# Reading a binder interface on a MazG domain

A methionine on one of the target's helices lay at the heart of this site, ringed by aromatic side chains from the binder. The target was a MazG nucleotide pyrophosphohydrolase domain-containing protein from Actinomycetes, possibly just one domain of it, and the binder was a 72-residue minibinder. All structures and binding outcomes here were computed, not measured.

Target sequence: MTPEQWATVRRLADWLDAANGSGEQETAMRLMKLGEETGEVMQAYIGTTGQNPRKGRTHSASDVADELCDVILTAAVALHRFTDDPAAALDRKIRQVALRSLPSAADAVD

Starting binder: MLSDEEIKRIAREEVEKHADPEHKDIIIRFLTPNRDIIALFAGREPGADLSEEDVREGARKFIAAYKNRPSF

Predicted structure:
Amino acid sequence: MTPEQWATVRRLADWLDAANGSGEQETAMRLMKLGEETGEVMQAYIGTTGQNPRKGRTHSASDVADELCDVILTAAVALHRFTDDPAAALDRKIRQVALRSLPSAADAVD
Amino acid sequence: MLSDEEIKRIAREEVEKHADPEHKDIIIRFLTPNRDIIALFAGREPGADLSEEDVREGARKFIAAYKNRPSF
């Protein structure tokens, strides 16, 4: 995610704070929203499989990608409640996962 | 003190009664097993004993907040 994208995500988080408050109730709502968005991804994907061949699938792939972007955005907004530097938190996590899971030298299992 | 099962049952009753149909499943799954979230919405302190009234109020406030929440 670029610095401009992070700046926009922070503005969205600030907008929600202004509309709903920034206390524990709003935090719980943001996390439940993340759960809802995750369910919508699965529903969109299920809707693309086993469907009548006459309907086609071209719009369904785009719908799944859109729902996944909603998950990413919702999670990034919620992350602002738990760290002062969400970009650094995400970068650190990506580095940890890549170190543990990528190239052949990292094939050990805990 | 109400048991976790009694709290879950009471909260589920409020969700079935008051939540929009399309929201019932996600609210039941997220809210009803979480006594601390119910307490938060009822305005009770962490660890407080929840009366039946507290559970119903917490559930109703959660439902209203979910329904009226702006989204992007």
């Amino acid at each position: 995610m670029t610095p401009e994208q992070w700046a926009t995500v922070r503005r969205l988080a600030d907008w929600l704070d202004a509309a709903n408050g920034s206390g524990e109730q709003e935090t719980a709502m943001r996390l439940m929203k993340l759960g809802e968005e995750t369910g919508e991804v699965m529903q969109a994907y299920i809707g693309t499989t086993g469907q009548n061949p006459r309907k086609g699938r071209t719009h369904s792939a785009s719908d799944v990608a859109d729902e996944l972007c909603d998950v990413i955005l919702t999670a990034a907004v919620a992350l602002h409640r738990f760290t002062d530097d969400p970009a650094a938190a995400l970068d650190r996590k990506i580095r940890q996962v890549a170190l543990r899971s990528l190239p052949s030298a990292a094939d050990a299992v805990d | 003190m109400l048991s976790d099962e009694e709290i879950k049952r009471i909260a589920r009753e409020e969700v079935e009664k008051h939540a929009d149909p399309e929201h019932k499943d996600i609210i039941i799954r997220f809210l009803t097993p979480n006594r601390d979230i119910i307490a938060l919405f009822a305005g009770r302190e962490p660890g407080a004993d929840l009366s039946e009234e507290d559970v119903r109020e917490g559930a109703r406030k959660f439902i209203a907040a979910y329904k009226n929440r702006p989204s992007f």

That methionine, target Met29, began in contact with binder Phe41, Phe62, Tyr66 and Arg69. Each mutant was built on the best design so far and compared with it. Replacements always refer to the binder.

## p.Leu40His

Leu40, in helix 3, packed against target Glu24 and Gln25 and made a backbone hydrogen bond to Gln25. The complex with p.Leu40His was predicted to be looser, and the leucine stayed. No reliable pose emerged; a polar ring may have been a poor substitute for an aliphatic side chain here.

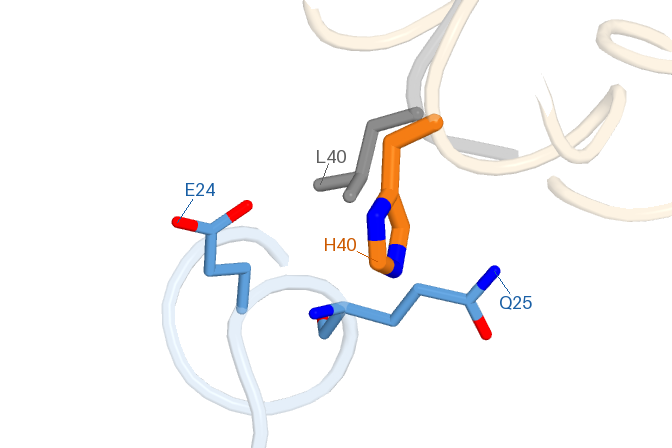
p.Leu40His laid onto the earlier design's pose near target Glu24 and Gln25, with the old side chain gray, the new one orange and target residues blue. Here and below, any dashes link polar atoms that lie close in one sampled model; the text goes by what most predictions agree on, which may be fewer bonds.

## p.Phe62His

Phe62, in helix 4, rested on target Met29 and Met32. By the model's reckoning, p.Phe62His made a weaker binder, and it was dropped. Its placement was uncertain, but methionines pack well against nonpolar rings, and histidine was probably too polar.

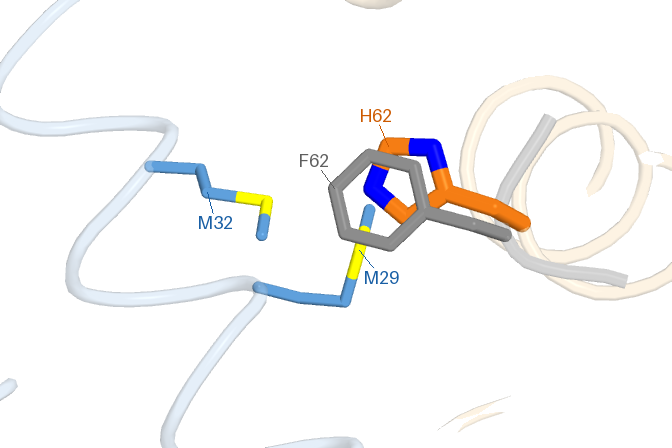
p.Phe62His with target Met29 and Met32.

## p.Phe41Ile

Phe41, in helix 3, lay against target Gln25 and Met29. The predicted outcome of p.Phe41Ile was a loss of affinity, so phenylalanine remained. The model could not settle on a pose. Since isoleucine is also hydrophobic, the ring's shape or reach may have mattered.

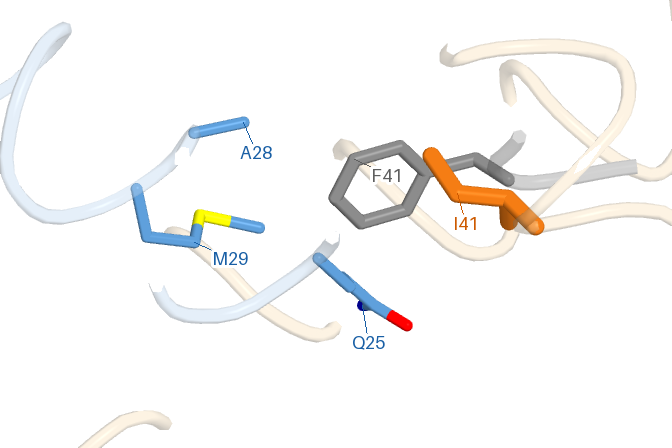
p.Phe41Ile with target Gln25, Ala28 and Met29.

## p.Ala65Arg

Ala65, in helix 4, only grazed target Met29. The prediction for p.Ala65Arg was enhanced binding, and it was carried forward. Arginine hydrogen-bonded to target Gln25 and the Asn20 backbone, formed a salt bridge with Glu26, and packed along Gln25 and Met29. Its long stem and charged tip apparently reached partners that alanine could not.

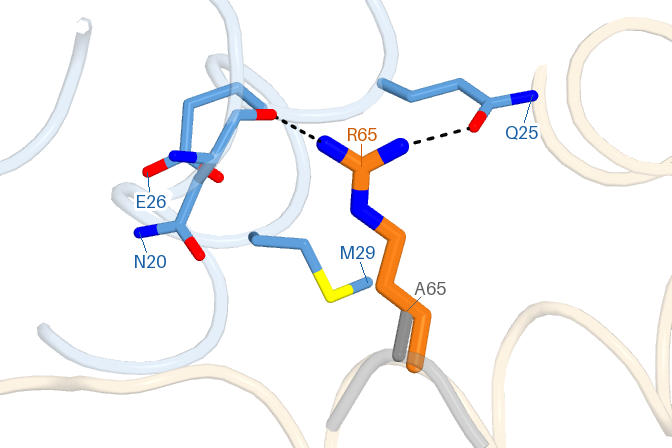
p.Ala65Arg with target Asn20, Gln25, Glu26 and Met29.

## p.Arg69Ser

Arg69, in the terminal loop, paired with target Glu26 and packed on Met29, though it sat near the like charge of Arg30. The complex bearing p.Arg69Ser was likely looser, and arginine was retained. No dependable pose was found. Losing the salt bridge and packing presumably outweighed any relief from repulsion.

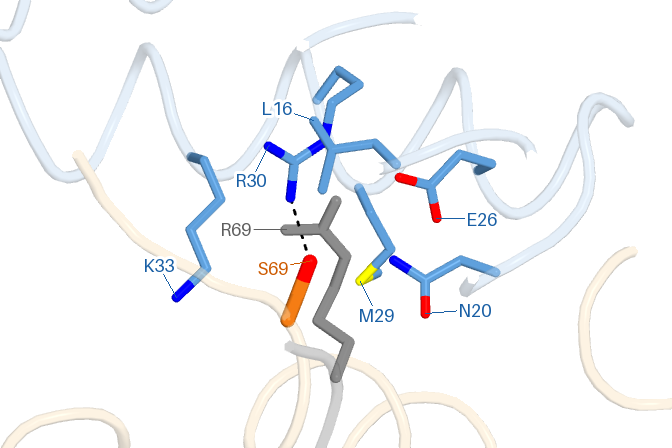
p.Arg69Ser with target Glu26, Met29 and Arg30.

## p.Ile26Thr

Ile26, in helix 2, contacted target Met32 and Gly35. The model rated p.Ile26Thr a stronger binder, and it became the best design so far. Threonine kept those contacts and added target Glu36. A smaller, partly polar side chain may have suited this boundary between nonpolar and acidic surface.

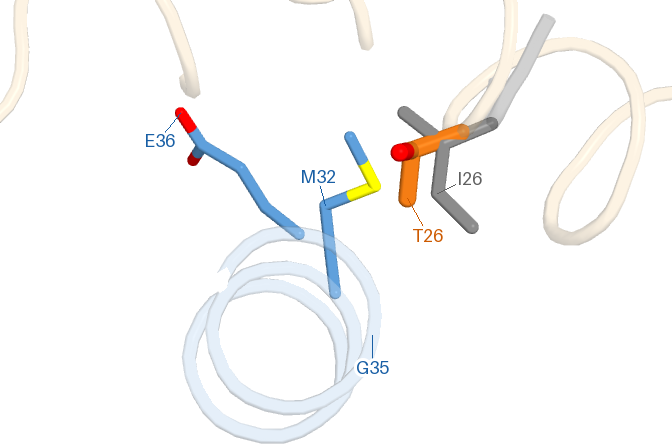
p.Ile26Thr with target Met32, Gly35 and Glu36.

## p.Glu22Lys and p.Asp36Asn

Neither binder Glu22, in helix 2, nor binder Asp36, in helix 3, touched the target consistently. Together, the replacements gave a predicted gain of affinity, and both were kept. Lys22 just brushed target Glu36, while Asn36 made no lasting contact. Shedding negative charge may have helped against an acidic target, but neither replacement could be credited alone.

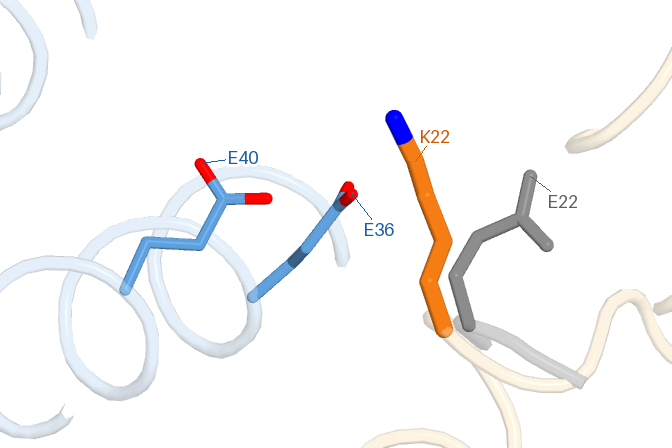
p.Glu22Lys with target Glu36 and Glu40.

## p.Ile37Leu

Ile37, in helix 3, had no stable target contact. Binding was predicted to improve with p.Ile37Leu, which was adopted. Leucine only skimmed target Ala28, too little to explain the result, although its greater preference for helices may have contributed.

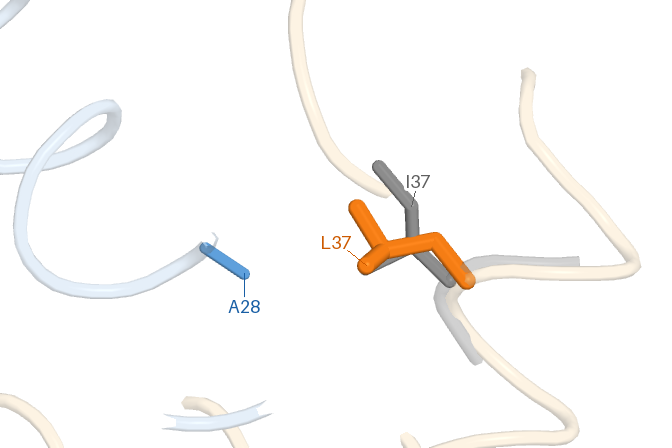
p.Ile37Leu with target Ala28.

## p.Pro70Val

Pro70, in the terminal loop, packed against target Trp15 and Ala19, with a backbone hydrogen bond to Asn20. The complex with p.Pro70Val was likely tighter, and valine was carried forward. These contacts persisted, and binder Ser71 gained a hydrogen bond to target Lys33. Removing proline's backbone constraint perhaps let the loop settle better.

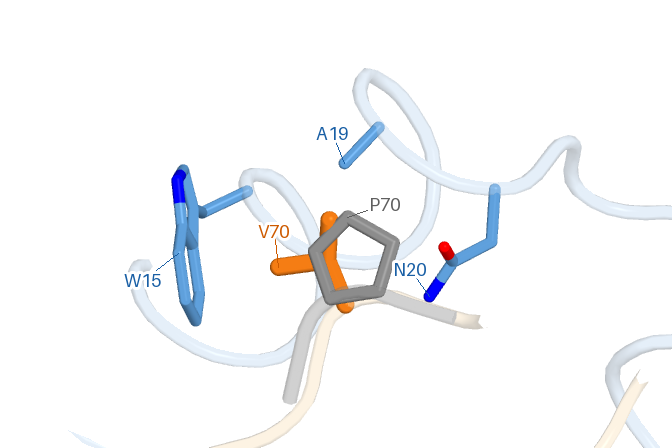
p.Pro70Val with target Trp15, Ala19 and Asn20.

## p.Leu40Tyr

Leu40 still lay against target Glu24 and Gln25. In the model, p.Leu40Tyr was a much weaker binder and was discarded. Tyrosine touched Glu24 but lost both the packing and the backbone hydrogen bond with Gln25. Like histidine, it suggested that a polar ring fitted poorly here.

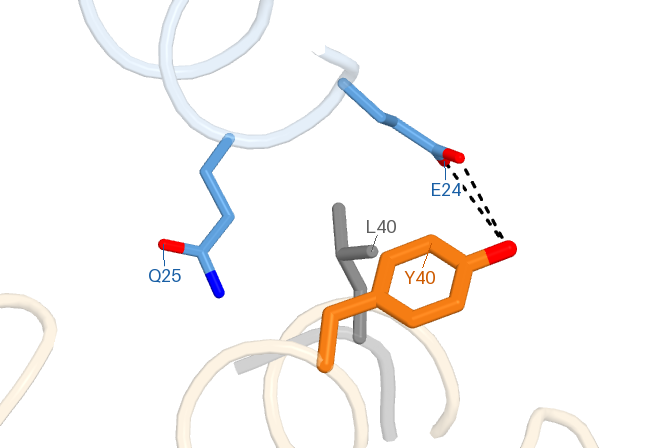
p.Leu40Tyr with target Glu24 and Gln25.

## p.Tyr66Ala

Tyr66, in helix 4, covered target Met29, Met32 and Lys33. The computed outcome of p.Tyr66Ala was lower affinity, so tyrosine stayed. Alanine scarcely reached the methionines and missed Lys33. New contacts elsewhere, including binder Thr26 with target Glu36, seemingly could not make up for the ring.

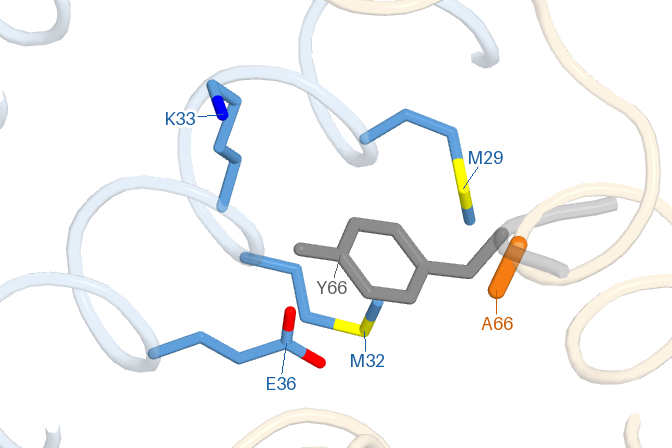
p.Tyr66Ala with target Met29, Met32, Lys33 and Glu36.

## p.Arg65His

Arg65 now hydrogen-bonded to target Asn20 and Gln25 and packed along Gln25 and Met29, without a steady salt bridge to Glu26. The prediction for p.Arg65His was sharply reduced binding, and it was set aside. Histidine kept only the Gln25 hydrogen bond, probably being too short to span the patch.

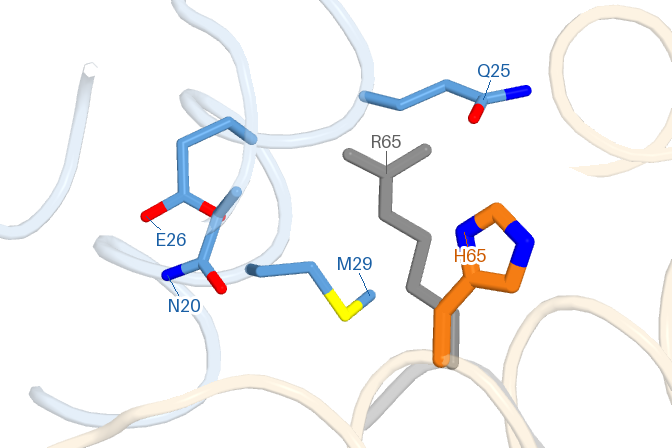
p.Arg65His with target Asn20, Gln25, Glu26 and Met29.

## p.Leu37Lys

Leu37 made only glancing contact with target Ala28. The complex bearing p.Leu37Lys was likely looser, and leucine remained. Lysine found no steady partner. So small a contact change explained little, though a charge may have disturbed the binder's own packing.

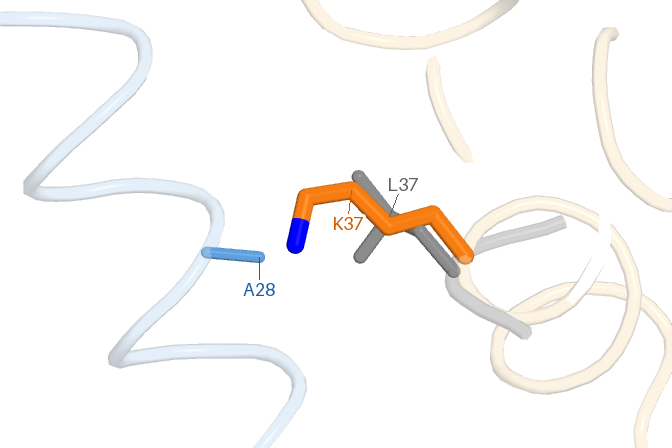
p.Leu37Lys with target Ala28.

## p.Tyr66Leu

Tyr66 again lay across target Met29, Met32 and Lys33. The model judged p.Tyr66Leu a far weaker binder, and it was not kept. Leucine packed on the methionines, but both it and binder Phe72 lost contact with Lys33. The broad ring seemed important, although the contacts did not explain why leucine fared worse than alanine.

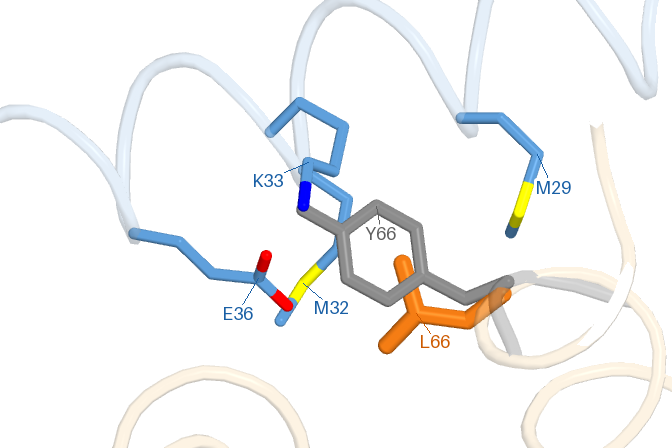
p.Tyr66Leu with target Met29, Met32, Lys33 and Glu36.

## p.Arg69Ala

Arg69 still bridged to target Glu26 and leaned on Met29. A large loss of affinity was predicted for p.Arg69Ala, which was dropped. Alanine packed on target Met29 and Lys33, and contacts shifted along binder helix 2. Binder Arg65 picked up a salt bridge to Glu26, yet apparently could not stand in for the long, charged side chain at 69.

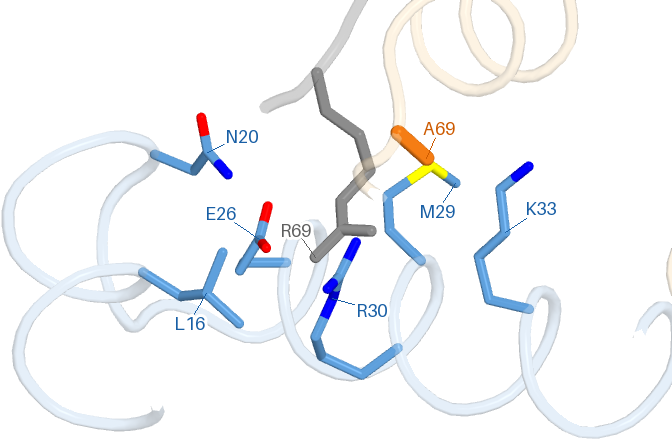
p.Arg69Ala with target Glu26, Met29, Arg30 and Lys33.

## p.Arg65Phe

Arg65 combined hydrogen bonds to target Asn20 and Gln25 with packing on Gln25 and Met29. Binding was predicted to fall steeply with p.Arg65Phe, so arginine stayed. Phenylalanine packed on Gln25, Glu26 and Met29 but made no hydrogen bonds. Taken with histidine, this suggested that the position needed both reach and a polar tip.

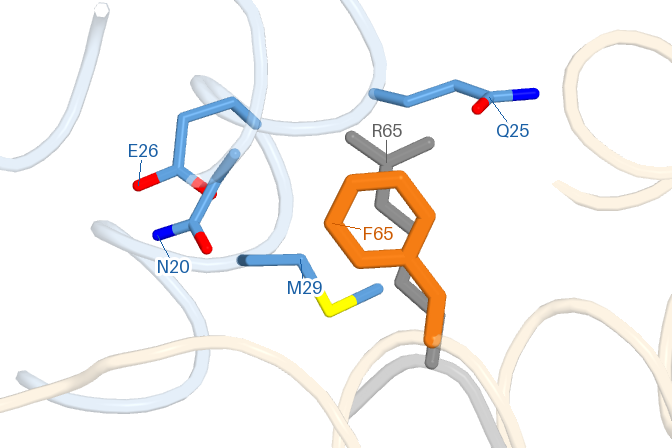
p.Arg65Phe with target Asn20, Gln25, Glu26 and Met29.

## p.Ser71Ala

Ser71, in the terminal loop, hydrogen-bonded to target Lys33. The complex with p.Ser71Ala was likely about as tight as before, and serine was retained. Alanine lost that bond and lightly touched target Trp15 and Leu16. The bond probably contributed little, as is common where water competes.

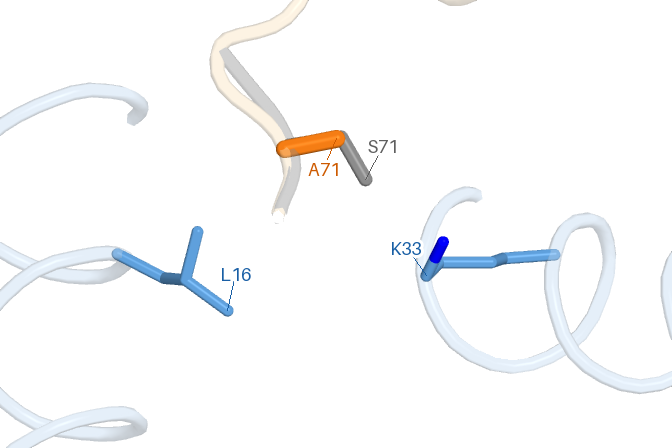
p.Ser71Ala with target Leu16 and Lys33.

## p.Phe62Tyr and p.Arg69Gln

Phe62 sat on target Met29 and Met32, while Arg69 engaged Glu26 and Met29. By the model's estimate, the double mutant was a much weaker binder, and neither replacement was kept. It yielded no trustworthy pose. A hydroxyl against the methionines or the missing positive charge could have been responsible, and the effects could not be separated.

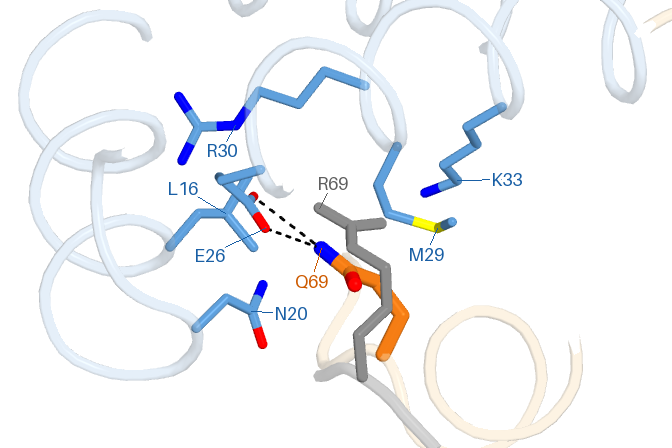
p.Arg69Gln with target Glu26, Met29 and Arg30.

## p.Ile27Leu

Ile27, in helix 2, packed against target Met32. The predicted outcome of p.Ile27Leu was a loss of affinity, and isoleucine stayed. Leucine still touched Met32, but binder His23, Thr26 and Phe30 lost contacts with target Glu36, Gly35 and Leu31, respectively, while the latter two gained others. The different branching may have nudged the helix.

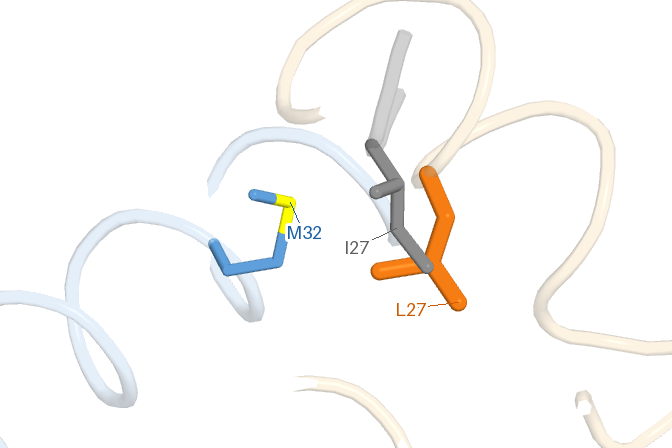
p.Ile27Leu with target Met32.

## The final design and what the target wants

The best design overall carried p.Glu22Lys, p.Ile26Thr, p.Asp36Asn, p.Ile37Leu, p.Ala65Arg and p.Pro70Val. It was predicted to bind far better than the starting design, with a confidently modelled interface.

Final binder: MLSDEEIKRIAREEVEKHADPKHKDTIIRFLTPNRNLIALFAGREPGADLSEEDVREGARKFIARYKNRVSF

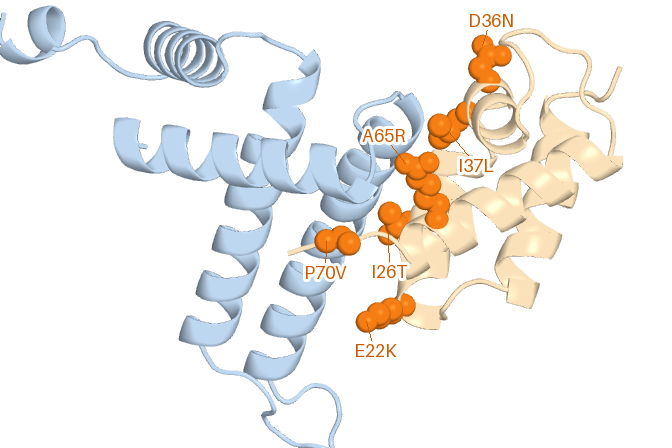
The whole final complex, with the target pale blue, the binder pale orange and side chains that differ from the start as orange spheres.

The predictions favored aromatic cover for target Met29 and Met32, supplied by binder Phe41, Phe62 and Tyr66, with Ile27 alongside. Binder Phe30 also packed here, and Phe72 lay against target Leu16, Leu73 and Val77, though neither was varied.

At the polar patch of target Asn20, Gln25 and Glu26, they favored arginines at binder positions 65 and 69, which offered packing as well as charged tips, and leucine at 40. Around the edges, they preferred threonine at 26, leucine at 37, valine at 70 and the pairing of Lys22 with Asn36, while 71 accepted serine or alanine.

The changes to avoid, on these predictions, were smaller or nonaromatic side chains in place of the central rings, shorter or neutral substitutes for either arginine, polar rings at 40, lysine at 37 and leucine at 27.